# A nanobody against a RelE/ParE family toxin

The target is a type II toxin-antitoxin system RelE/ParE family toxin from Pseudomonadota.

Target sequence: MKVVVHPAAADDLNNAADFYTSQASKQLGLALITEFENAALLLAENPELSTLWRAGTRRFILRRFPFNIVYCLFPDHIFVIAVAHQRRRPGYWRRRQ

Starting nanobody, numbered sequentially along the chain: QVQLVESGGGLVQAGGSLRLACIASGREFSKLNMAWFRQAPGKEREFVAAILKNKGLFYYGESVKGRFTISRDNAKNTVYLQMNRLKPEDTAVYFCAANEKGGFMLPRVKSVPFWGQGTQVTVSS

Structure prediction before any mutation:
């Protein structure tokens, strides 16, 4: 199954990686991106791995970082709409659906 | 090093289609994340689309979503950009891009280690 990343979700990811790069190291920023990519592939193989969350979305919690992958499930692909910090208010991605 | 050679650019009328190709050499293609960027006259180079090394993860710029499709053929070391319903604002030099690590394709021009020379796409009204 394909995974398509919304442009704003890719921005979310890049911004989070920039934060870890500036605050800690380039290695940590790259680790976040790598964990996202691995999680996206896992979801492609197991699309219903996470339960429904909000407004027809699902979430997958990253193990090593305080971020959720927020996605919609379609018959032929997964649409990632946000990479959301766990402390940020949910639902700001409603217009990305 | 990675060498990237684009082809398939040209002049097309608005509403038309073009298919760009980029052949990569110098490293194992299956390990490369591949992307297309474009640069219109007087503007900064901007992200168009990316496909990660596993073929399963796709990124599209907002202005091209639904009209452009990126694909790859690992047997031919080639990435493609199918451009449909072309508009005059799609006029730009299109660049093939590659990296081996991370999905830093969206608006991260300075983090891209490998670029092609570009191919001109011109869409007439």
């Amino acid at each position: 199954m394909k995974v398509v990343v919304h442009p704003a979700a890719a921005d979310d990811l890049n911004n989070a990686a920039d934060f870890y790069t500036s605050q800690a190291s380039k290695q940590l920023g790259l680790a976040l991106i790598t964990e996202f990519e691995n999680a996206a592939l896992l979801l492609a193989e197991n699309p219903e791995l996470s339960t429904l969350w909000r407004a027809g979305t699902r979430r997958f919690i990253l193990r090593r970082f305080p971020f959720n992958i927020v996605y919609c499930l379609f018959p032929d692909h997964i649409f990632v709409i946000a990479v959301a910090h766990q402390r940020r208010r949910p639902g700001y991605w409603r217009r990305r659906q | 090093q990675v060498q990237l050679v684009e082809s398939g650019g040209g002049l097309v009328q608005a509403g038309g289609s073009l298919r760009l190709a980029c052949i990569a050499s110098g490293r194992e293609f299956s390990k490369l994340n591949m992307a297309w960027f474009r640069q219109a006259p007087g503007k900064e180079r901007e992200f168009v689309a990316a496909i990660l090394k596993n073929k399963g993860l796709f990124y599209y710029g907002e202005s091209v979503k639904g009209r452009f499709t990126i694909s790859r053929d690992n047997a031919k070391n080639t990435v493609y950009l199918q451009m449909n319903r072309l508009k005059p604002e799609d006029t730009a030099v299109y660049f093939c891009a590659a990296n081996e690590k991370g999905g830093f394709m969206l608006p991260r021009v300075k983090s891209v280690p490998f670029w092609g020379q570009g191919t001109q796409v011109t869409v007439s009204s």

All structures and binding effects here are predicted by computation, not measured at the bench.

## CDR2 and CDR3 at the target's helices

The first design makes the substitution N54I in the binder's CDR2, where the asparagine rests against target L41. With the starting nanobody as parent, the predicted outcome is a large loss. No reliable binding pose emerges. Isoleucine might seem a natural partner for leucine, but its branched, nonpolar side chain may suit this loop poorly.

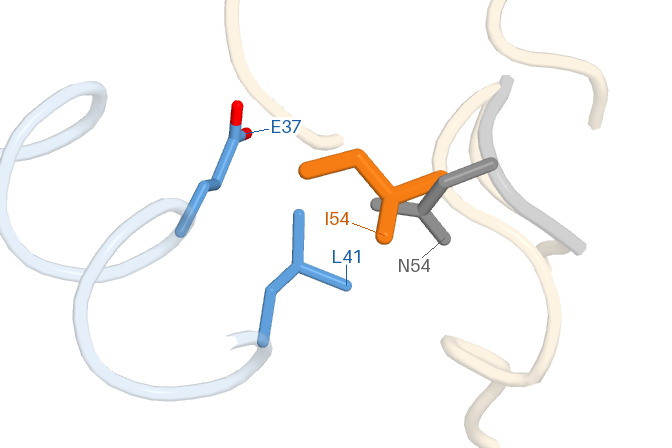
N54I, overlaid on the parent's pose near target E37 and L41, with the old side chain gray, the new one orange and target residues blue. Each close-up shows one of several predicted models, with close polar atoms joined by dashes; the description keeps to bonds found in a majority of the models.

The next design combines L57F, Y59E, K101Y and G103E. L57 lies against target V3, V5 and E37, and Y59 against target V5 and A10. In CDR3, K101 has no stable contact, and the G103 backbone hydrogen-bonds to target E37. The variant is predicted to underperform the parent badly, and its placement is uncertain. Glutamates beside nonpolar or acidic target residues are plausible liabilities, though no single substitution can be blamed.

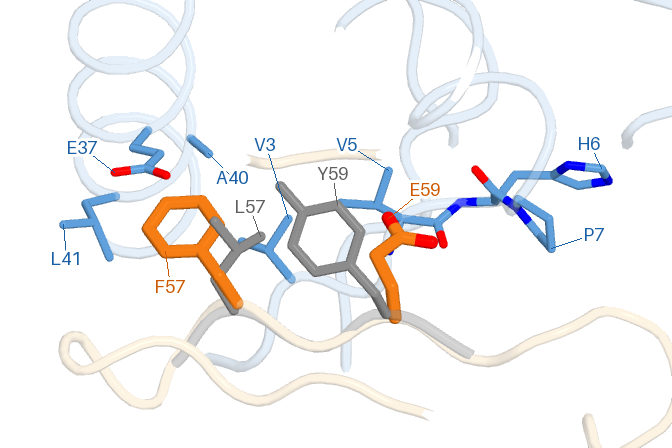
L57F and Y59E, overlaid on the parent's pose near target V3, V5, P7 and E37.

G56S and M105Y come next. G56 forms a main-chain hydrogen bond with target V3, while M105 has no consistent partner. Predicted affinity rises sharply, and this design becomes the parent. S56 keeps the bond and Y105 grazes target I33. Serine may steady CDR2, or tyrosine may seat CDR3 better, but these modest contact changes do not explain so large a gain.

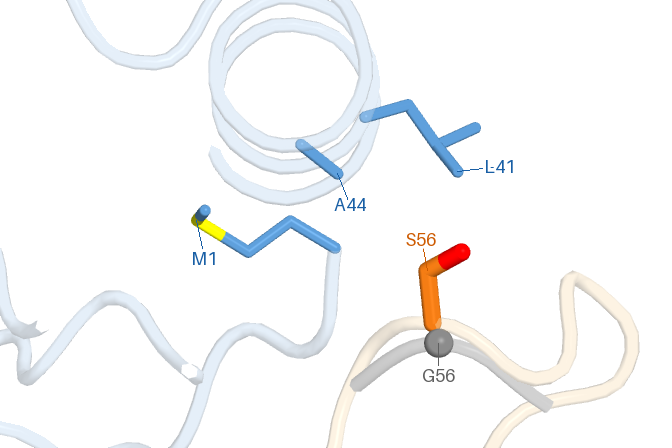
G56S, with target M1, L41 and A44.

F104K replaces a CDR3 phenylalanine that lies against target A17 and I33 in the starting design but has no persistent contact in the current parent. The computed binding call is a loss. K104 forms a salt bridge with target D18 and touches target I33, while binder framework residue E62 loses target P7. An exposed ion pair may be too weak to offset that shift.

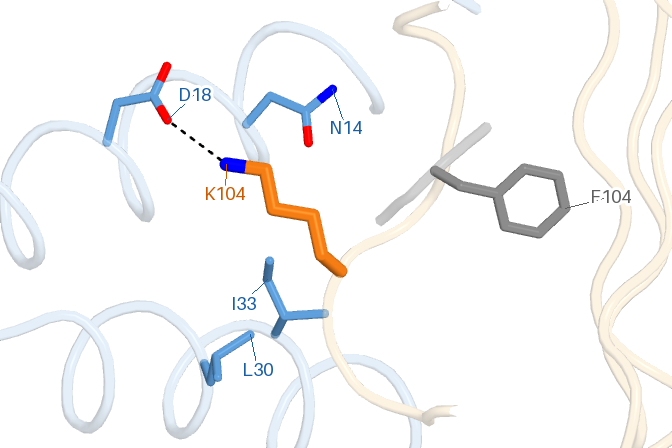
F104K near target N14, D18, L30 and I33, with the parent overlaid on the new pose.

L106I alters a leucine that sits against target L13 and N14. The predicted outcome, relative to the parent, is a wash, and the parent is kept. I106 meets target A10 and makes a backbone hydrogen bond to target N14. The two isomers seem to offer comparable ways of resting on this helix.

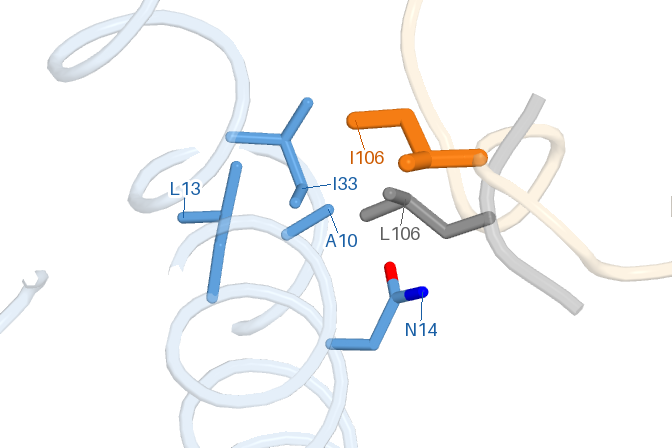
L106I, with target A10, L13, N14 and I33.

The following design pairs N54S, at the contact with target L41, with V109P, at a CDR3 position with no regular target contact. In the model it roughly matches the parent, which stays. S54 still touches target L41, and P109 remains unengaged. A small polar residue appears able to stand in for N54.

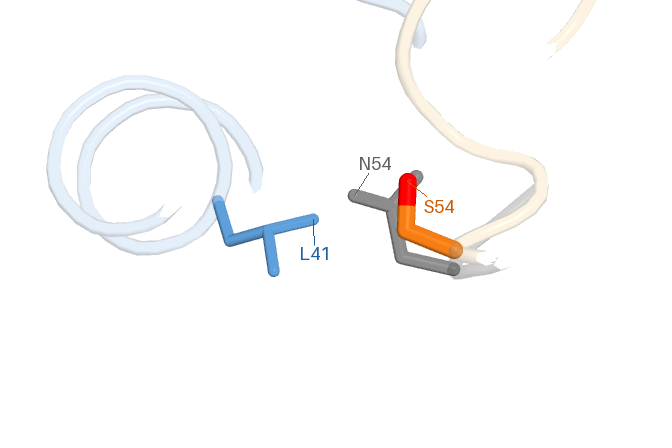
N54S, with target L41.

## The strand pairing and its neighbors

F58M is tested with R108W. The F58 ring covers target K2 and V4, and its backbone pairs with target V3 and V5 as in a β-sheet. R108 leans on target N14. Predicted affinity falls steeply. M58 keeps the backbone bonds and target K2 but loses target V4. W108 reaches target A17, L30 and I33, and Y105 picks up target N14. Poorer cover of the strand may matter, as may the loss of arginine; the design does not separate them.

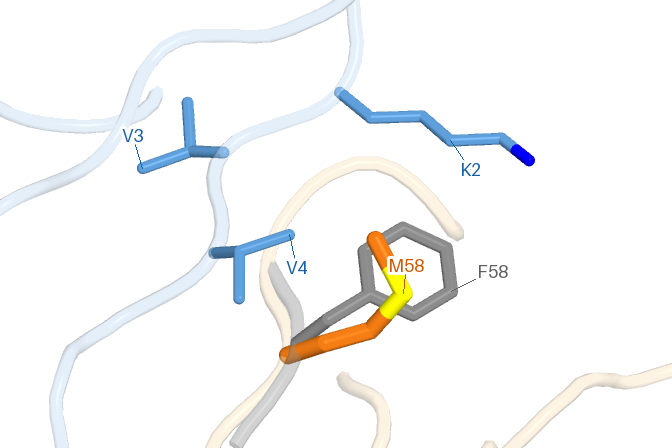
F58M, with target K2, V3 and V4.

F58T and R108S put small polar residues at the same positions, replacing the ring over target K2 and V4 and the arginine beside target N14. The predicted call is a heavy loss, with no dependable pose. Threonine generally favors strands, but it probably covers much less of this surface than phenylalanine. The arginine's removal may also contribute.

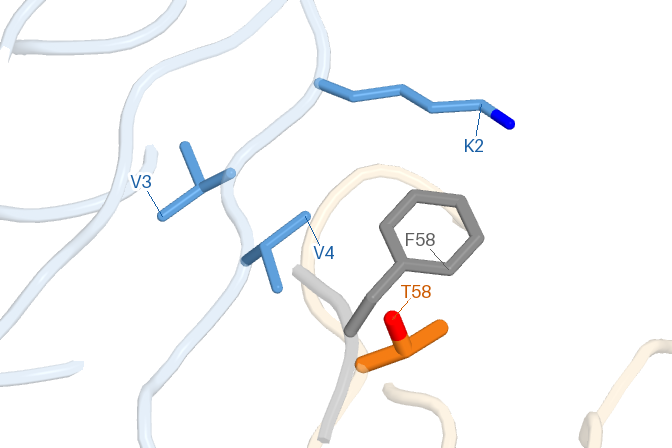
F58T, with target K2, V3 and V4.

L57F is now tested alone. The parent's leucine sits between strand and helix, touching target V3, F36, E37 and A40. The computed outcome is a large loss. F57 trades target F36 for L41, and binder Y60 comes away from target V4. The rigid ring is probably too bulky for this groove and disturbs the neighboring strand.

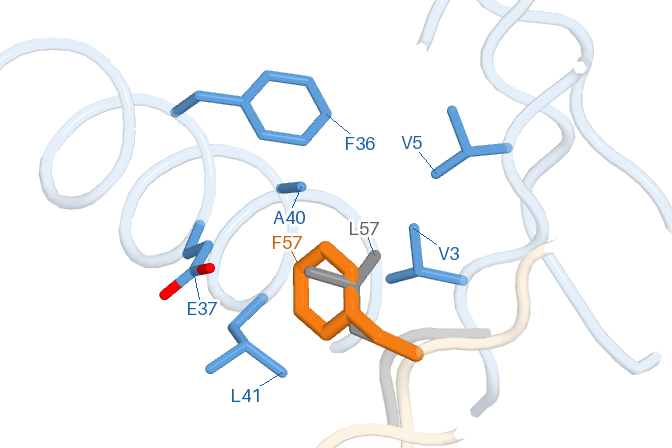
L57F, with target V3, V5, F36, E37, A40 and L41.

Another design joins L57F in that groove with L106S, replacing the leucine against target L13 and N14. It is predicted to fall far short of the parent. F57 now touches target V3, V5, F36, E37, A40 and L41, yet binder F58 and Y60 both lose target V4. S106 only brushes target N14 and D18. Broader contact at position 57 again seems to come at the strand's expense, and serine gives up nonpolar packing too.

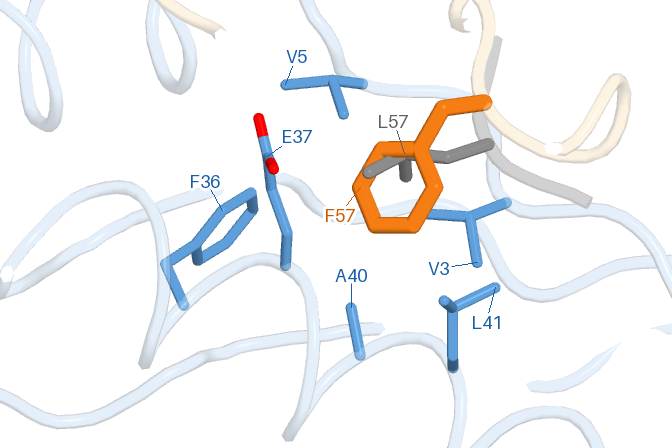
L57F in the design carrying L106S, with target V3, V5, F36, E37, A40 and L41.

N54F puts an aromatic ring where asparagine meets target L41. Modelled affinity falls. F54 still touches that leucine and finds no new partner. Taken with the isoleucine and serine variants, this suggests that the position prefers a small polar side chain to added hydrophobic surface.

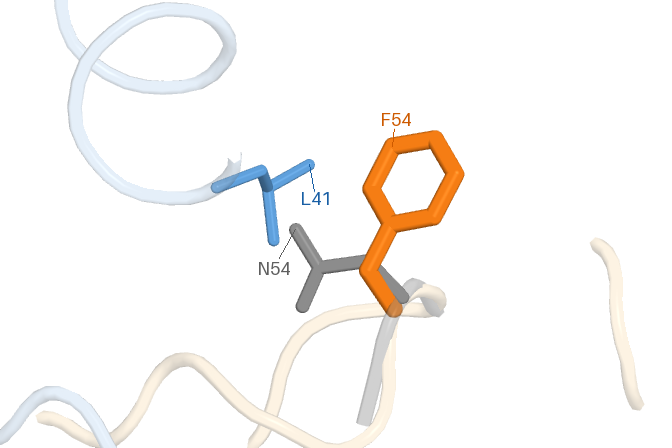
N54F, with target L41.

Y59W enlarges the ring lying on target V5 and A10. The predicted call is a large loss. W59 keeps both partners and adds target L13, so the contacts alone do not explain the result. The larger indole may crowd the space between strand and helix.

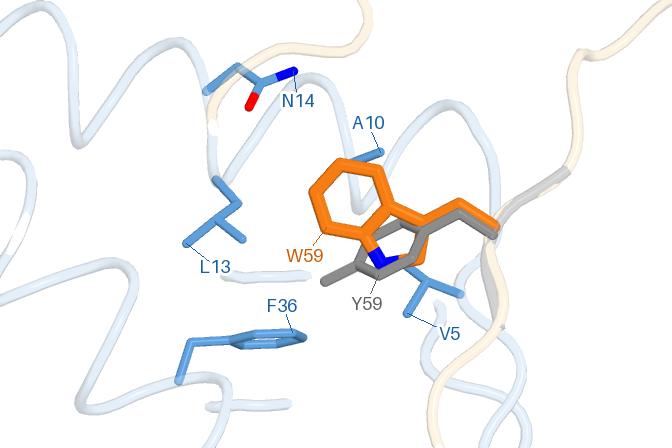
Y59W, with target V5, A10, L13, N14 and F36.

K31E is combined with F58T. K31, in CDR1, makes no lasting target contact, whereas F58 covers target K2 and V4. Against the parent, the computed outcome is a severe loss, and the binder cannot be placed reliably. Removal of the ring is the likelier cause, though the charge reversal cannot be excluded.

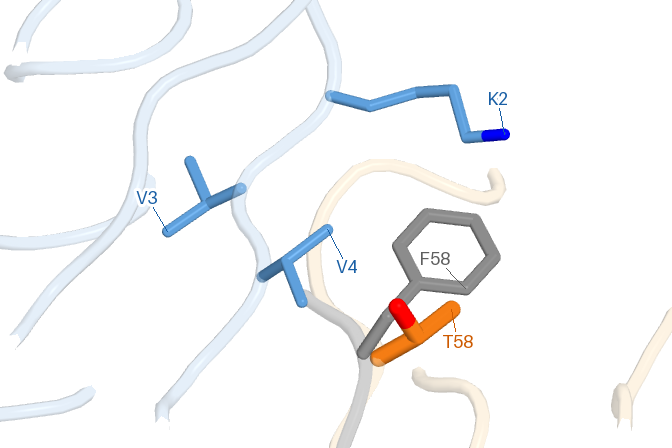
F58T in the design carrying K31E, with target K2, V3 and V4.

The next design carries S56G, F58W, Y59P and R108T. S56 and F58 bond to the target strand, Y59 lies on target V5 and A10, and R108 touches target N14. It is predicted to bind far more weakly than the parent, and no convincing pose is found. Proline lacks a backbone NH and tends to distort strands, making it one suspect among these changes.

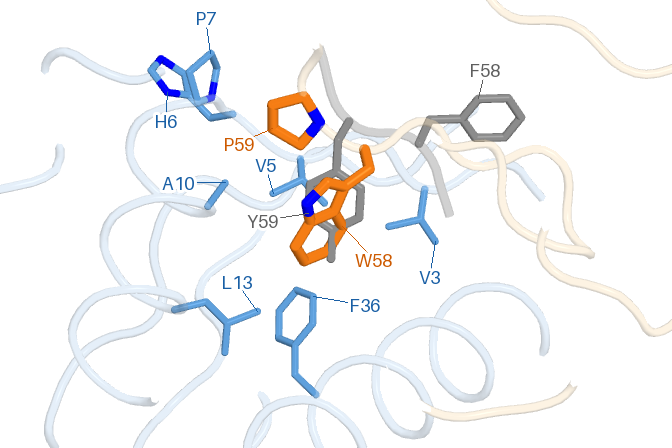
F58W and Y59P, with target V3, V5, P7, A10, L13 and F36.

## The loops around target I33 and E37

G102P replaces a CDR3 glycine that skims target L30, I33 and E37. Predicted affinity rises, and the design becomes the parent. P102 settles against target I33, and binder Y105 gains contact with target E37. Proline plausibly supplies a small nonpolar surface while restricting the loop to a useful shape.

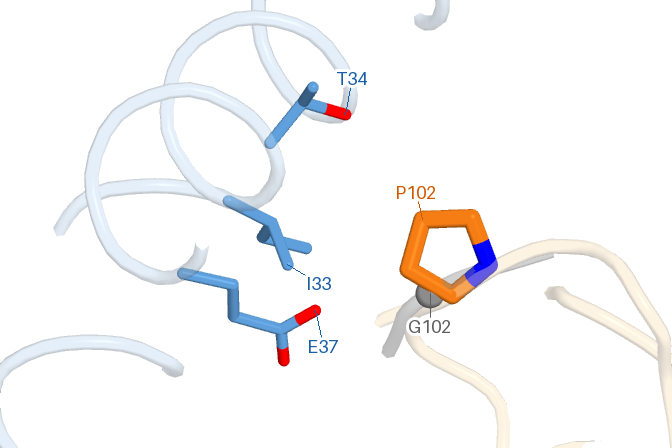
G102P, with target I33, T34 and E37.

L52Y, L57F, G103E and Y105E follow together. L52 touches target E37, and L57 touches target V3, E37 and A40. G103 lightly contacts target I33, while Y105 rests on and hydrogen-bonds to target E37. The predicted call is a large loss, with no trustworthy pose. The new glutamates may repel target E37, and L57F is already unfavorable by itself in an earlier parent.

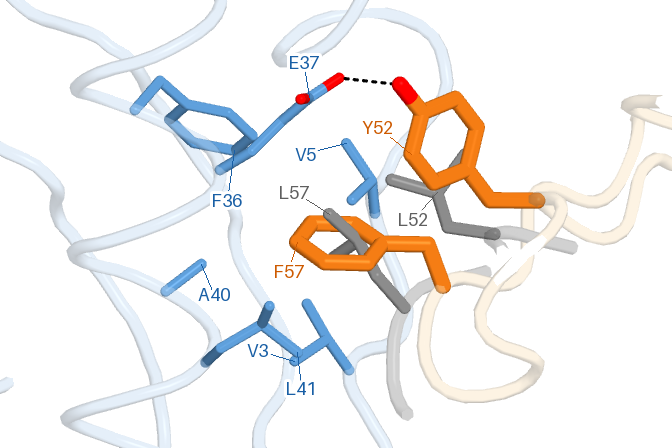
L57F and L52Y, with target V3, V5, F36, E37, A40 and L41.

F104K and L106I are now combined. In this parent F104 has no steady partner, and L106 lies against target L13, N14 and I33. The computed outcome is a loss. K104 only grazes target I33, and I106 makes no consistent contact. Binder L57 gains target V5, but binder E62 loses target P7. This version of the loop seems unable to seat the isoleucine.

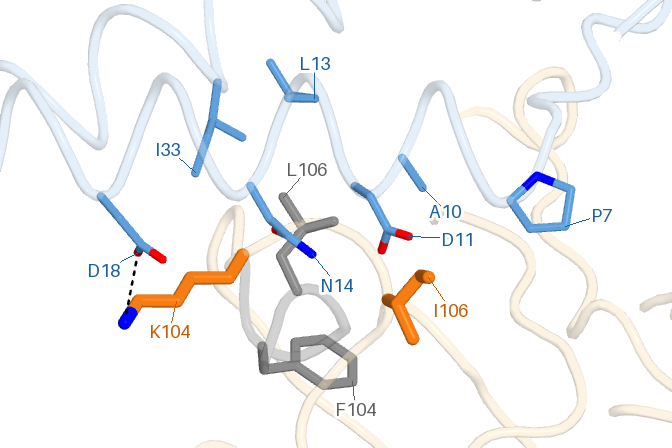
L106I and F104K, with target P7, A10, L13, N14, D18 and I33.

The next design makes F104K and L106I together with P107G and K110E. F104 is unengaged, L106 touches target L13, N14 and I33, P107 brushes target N14, and the K110 backbone hydrogen-bonds to target K26. The variant is predicted to outbind the parent and replaces it.

K104 lightly touches target I33 and E37, while I106 meets target A10 and bonds through its backbone to target N14. Y105 moves from target E37 to N14 and A17, and the G103 backbone bonds to target E37. Neither G107 nor E110 holds a target contact, yet they are all that distinguishes this design from the previous one. They probably act through loop shape, perhaps with glycine freeing the backbone, but their separate roles are unresolved.

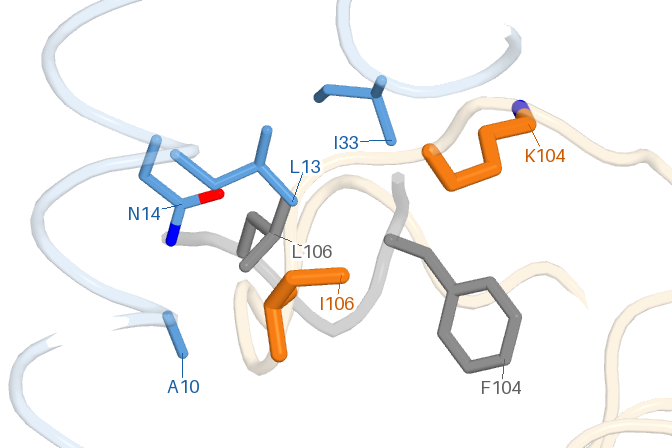
L106I and F104K in the design carrying P107G and K110E, with target A10, L13, N14 and I33.

N54S, F58T, G103A and R108G are then made together. N54 touches target L41, F58 covers target K2 and V4, the G103 backbone bonds to target E37, and R108 forms a salt bridge with target D18. Predicted affinity drops sharply, and the pose is unresolved. N54S is tolerated in an earlier design, so suspicion falls on the lost ring, the lost salt bridge or the constrained backbone at position 103.

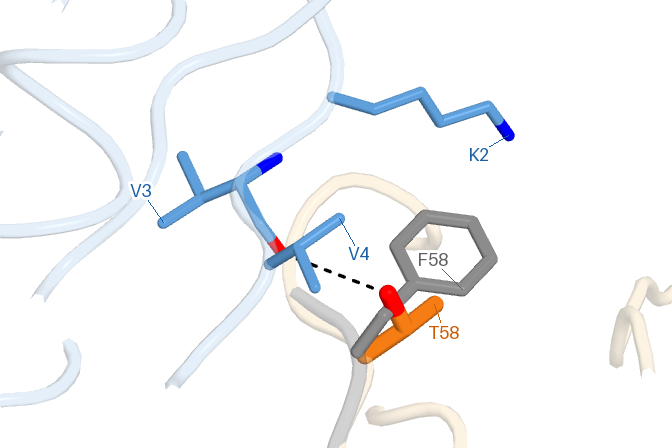
F58T in the design carrying N54S, G103A and R108G, with target K2, V3 and V4.

## What the target asks of a binder

The best design carries G56S, G102P, F104K, M105Y, L106I, P107G and K110E. It is predicted to bind far better than the starting nanobody, with a confidently modelled interface.

Its sequence: QVQLVESGGGLVQAGGSLRLACIASGREFSKLNMAWFRQAPGKEREFVAAILKNKSLFYYGESVKGRFTISRDNAKNTVYLQMNRLKPEDTAVYFCAANEKPGKYIGRVESVPFWGQGTQVTVSS

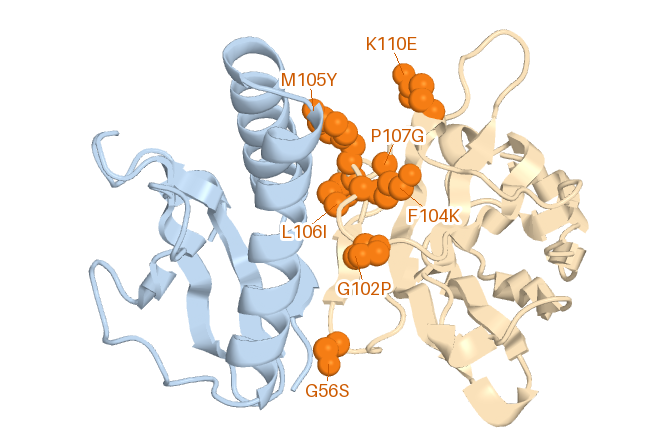
The whole final complex, with the target pale blue, the binder pale orange and side chains that differ from the start as orange spheres.

The predictions favor a CDR2 that pairs with the target's first strand, with the S56 and F58 backbones bonding to target V3 and V5. Side-chain fit looks strict: leucine at 57 in the groove by target F36 and A40, phenylalanine at 58 over target K2 and V4, and tyrosine at 59 on target V5 and A10. Position 54 does best small and polar. Binder L52 rests on target E37, while framework Y60 touches target V4, and framework E62 and K65 touch target P7.

In CDR3, the predictions favor proline at 102, glycine at 103 bonding to target E37, and a branched aliphatic residue at 106 near target A10 and N14. In the best model, Y105 lies among target N14, A17, L30 and I33 and hydrogen-bonds to target D18 and T21, while R108 pairs with target D18. K104 with I106 is favored only in the company of G107 and E110.

The predictions argue against large hydrophobic residues at 54 and bigger rings at 57 or 59. Replacing F58 or R108, or adding acids near target E37, also fares poorly, though only in combination with other substitutions. Extra contacts alone do not predict stronger binding, especially when the strand's packing suffers.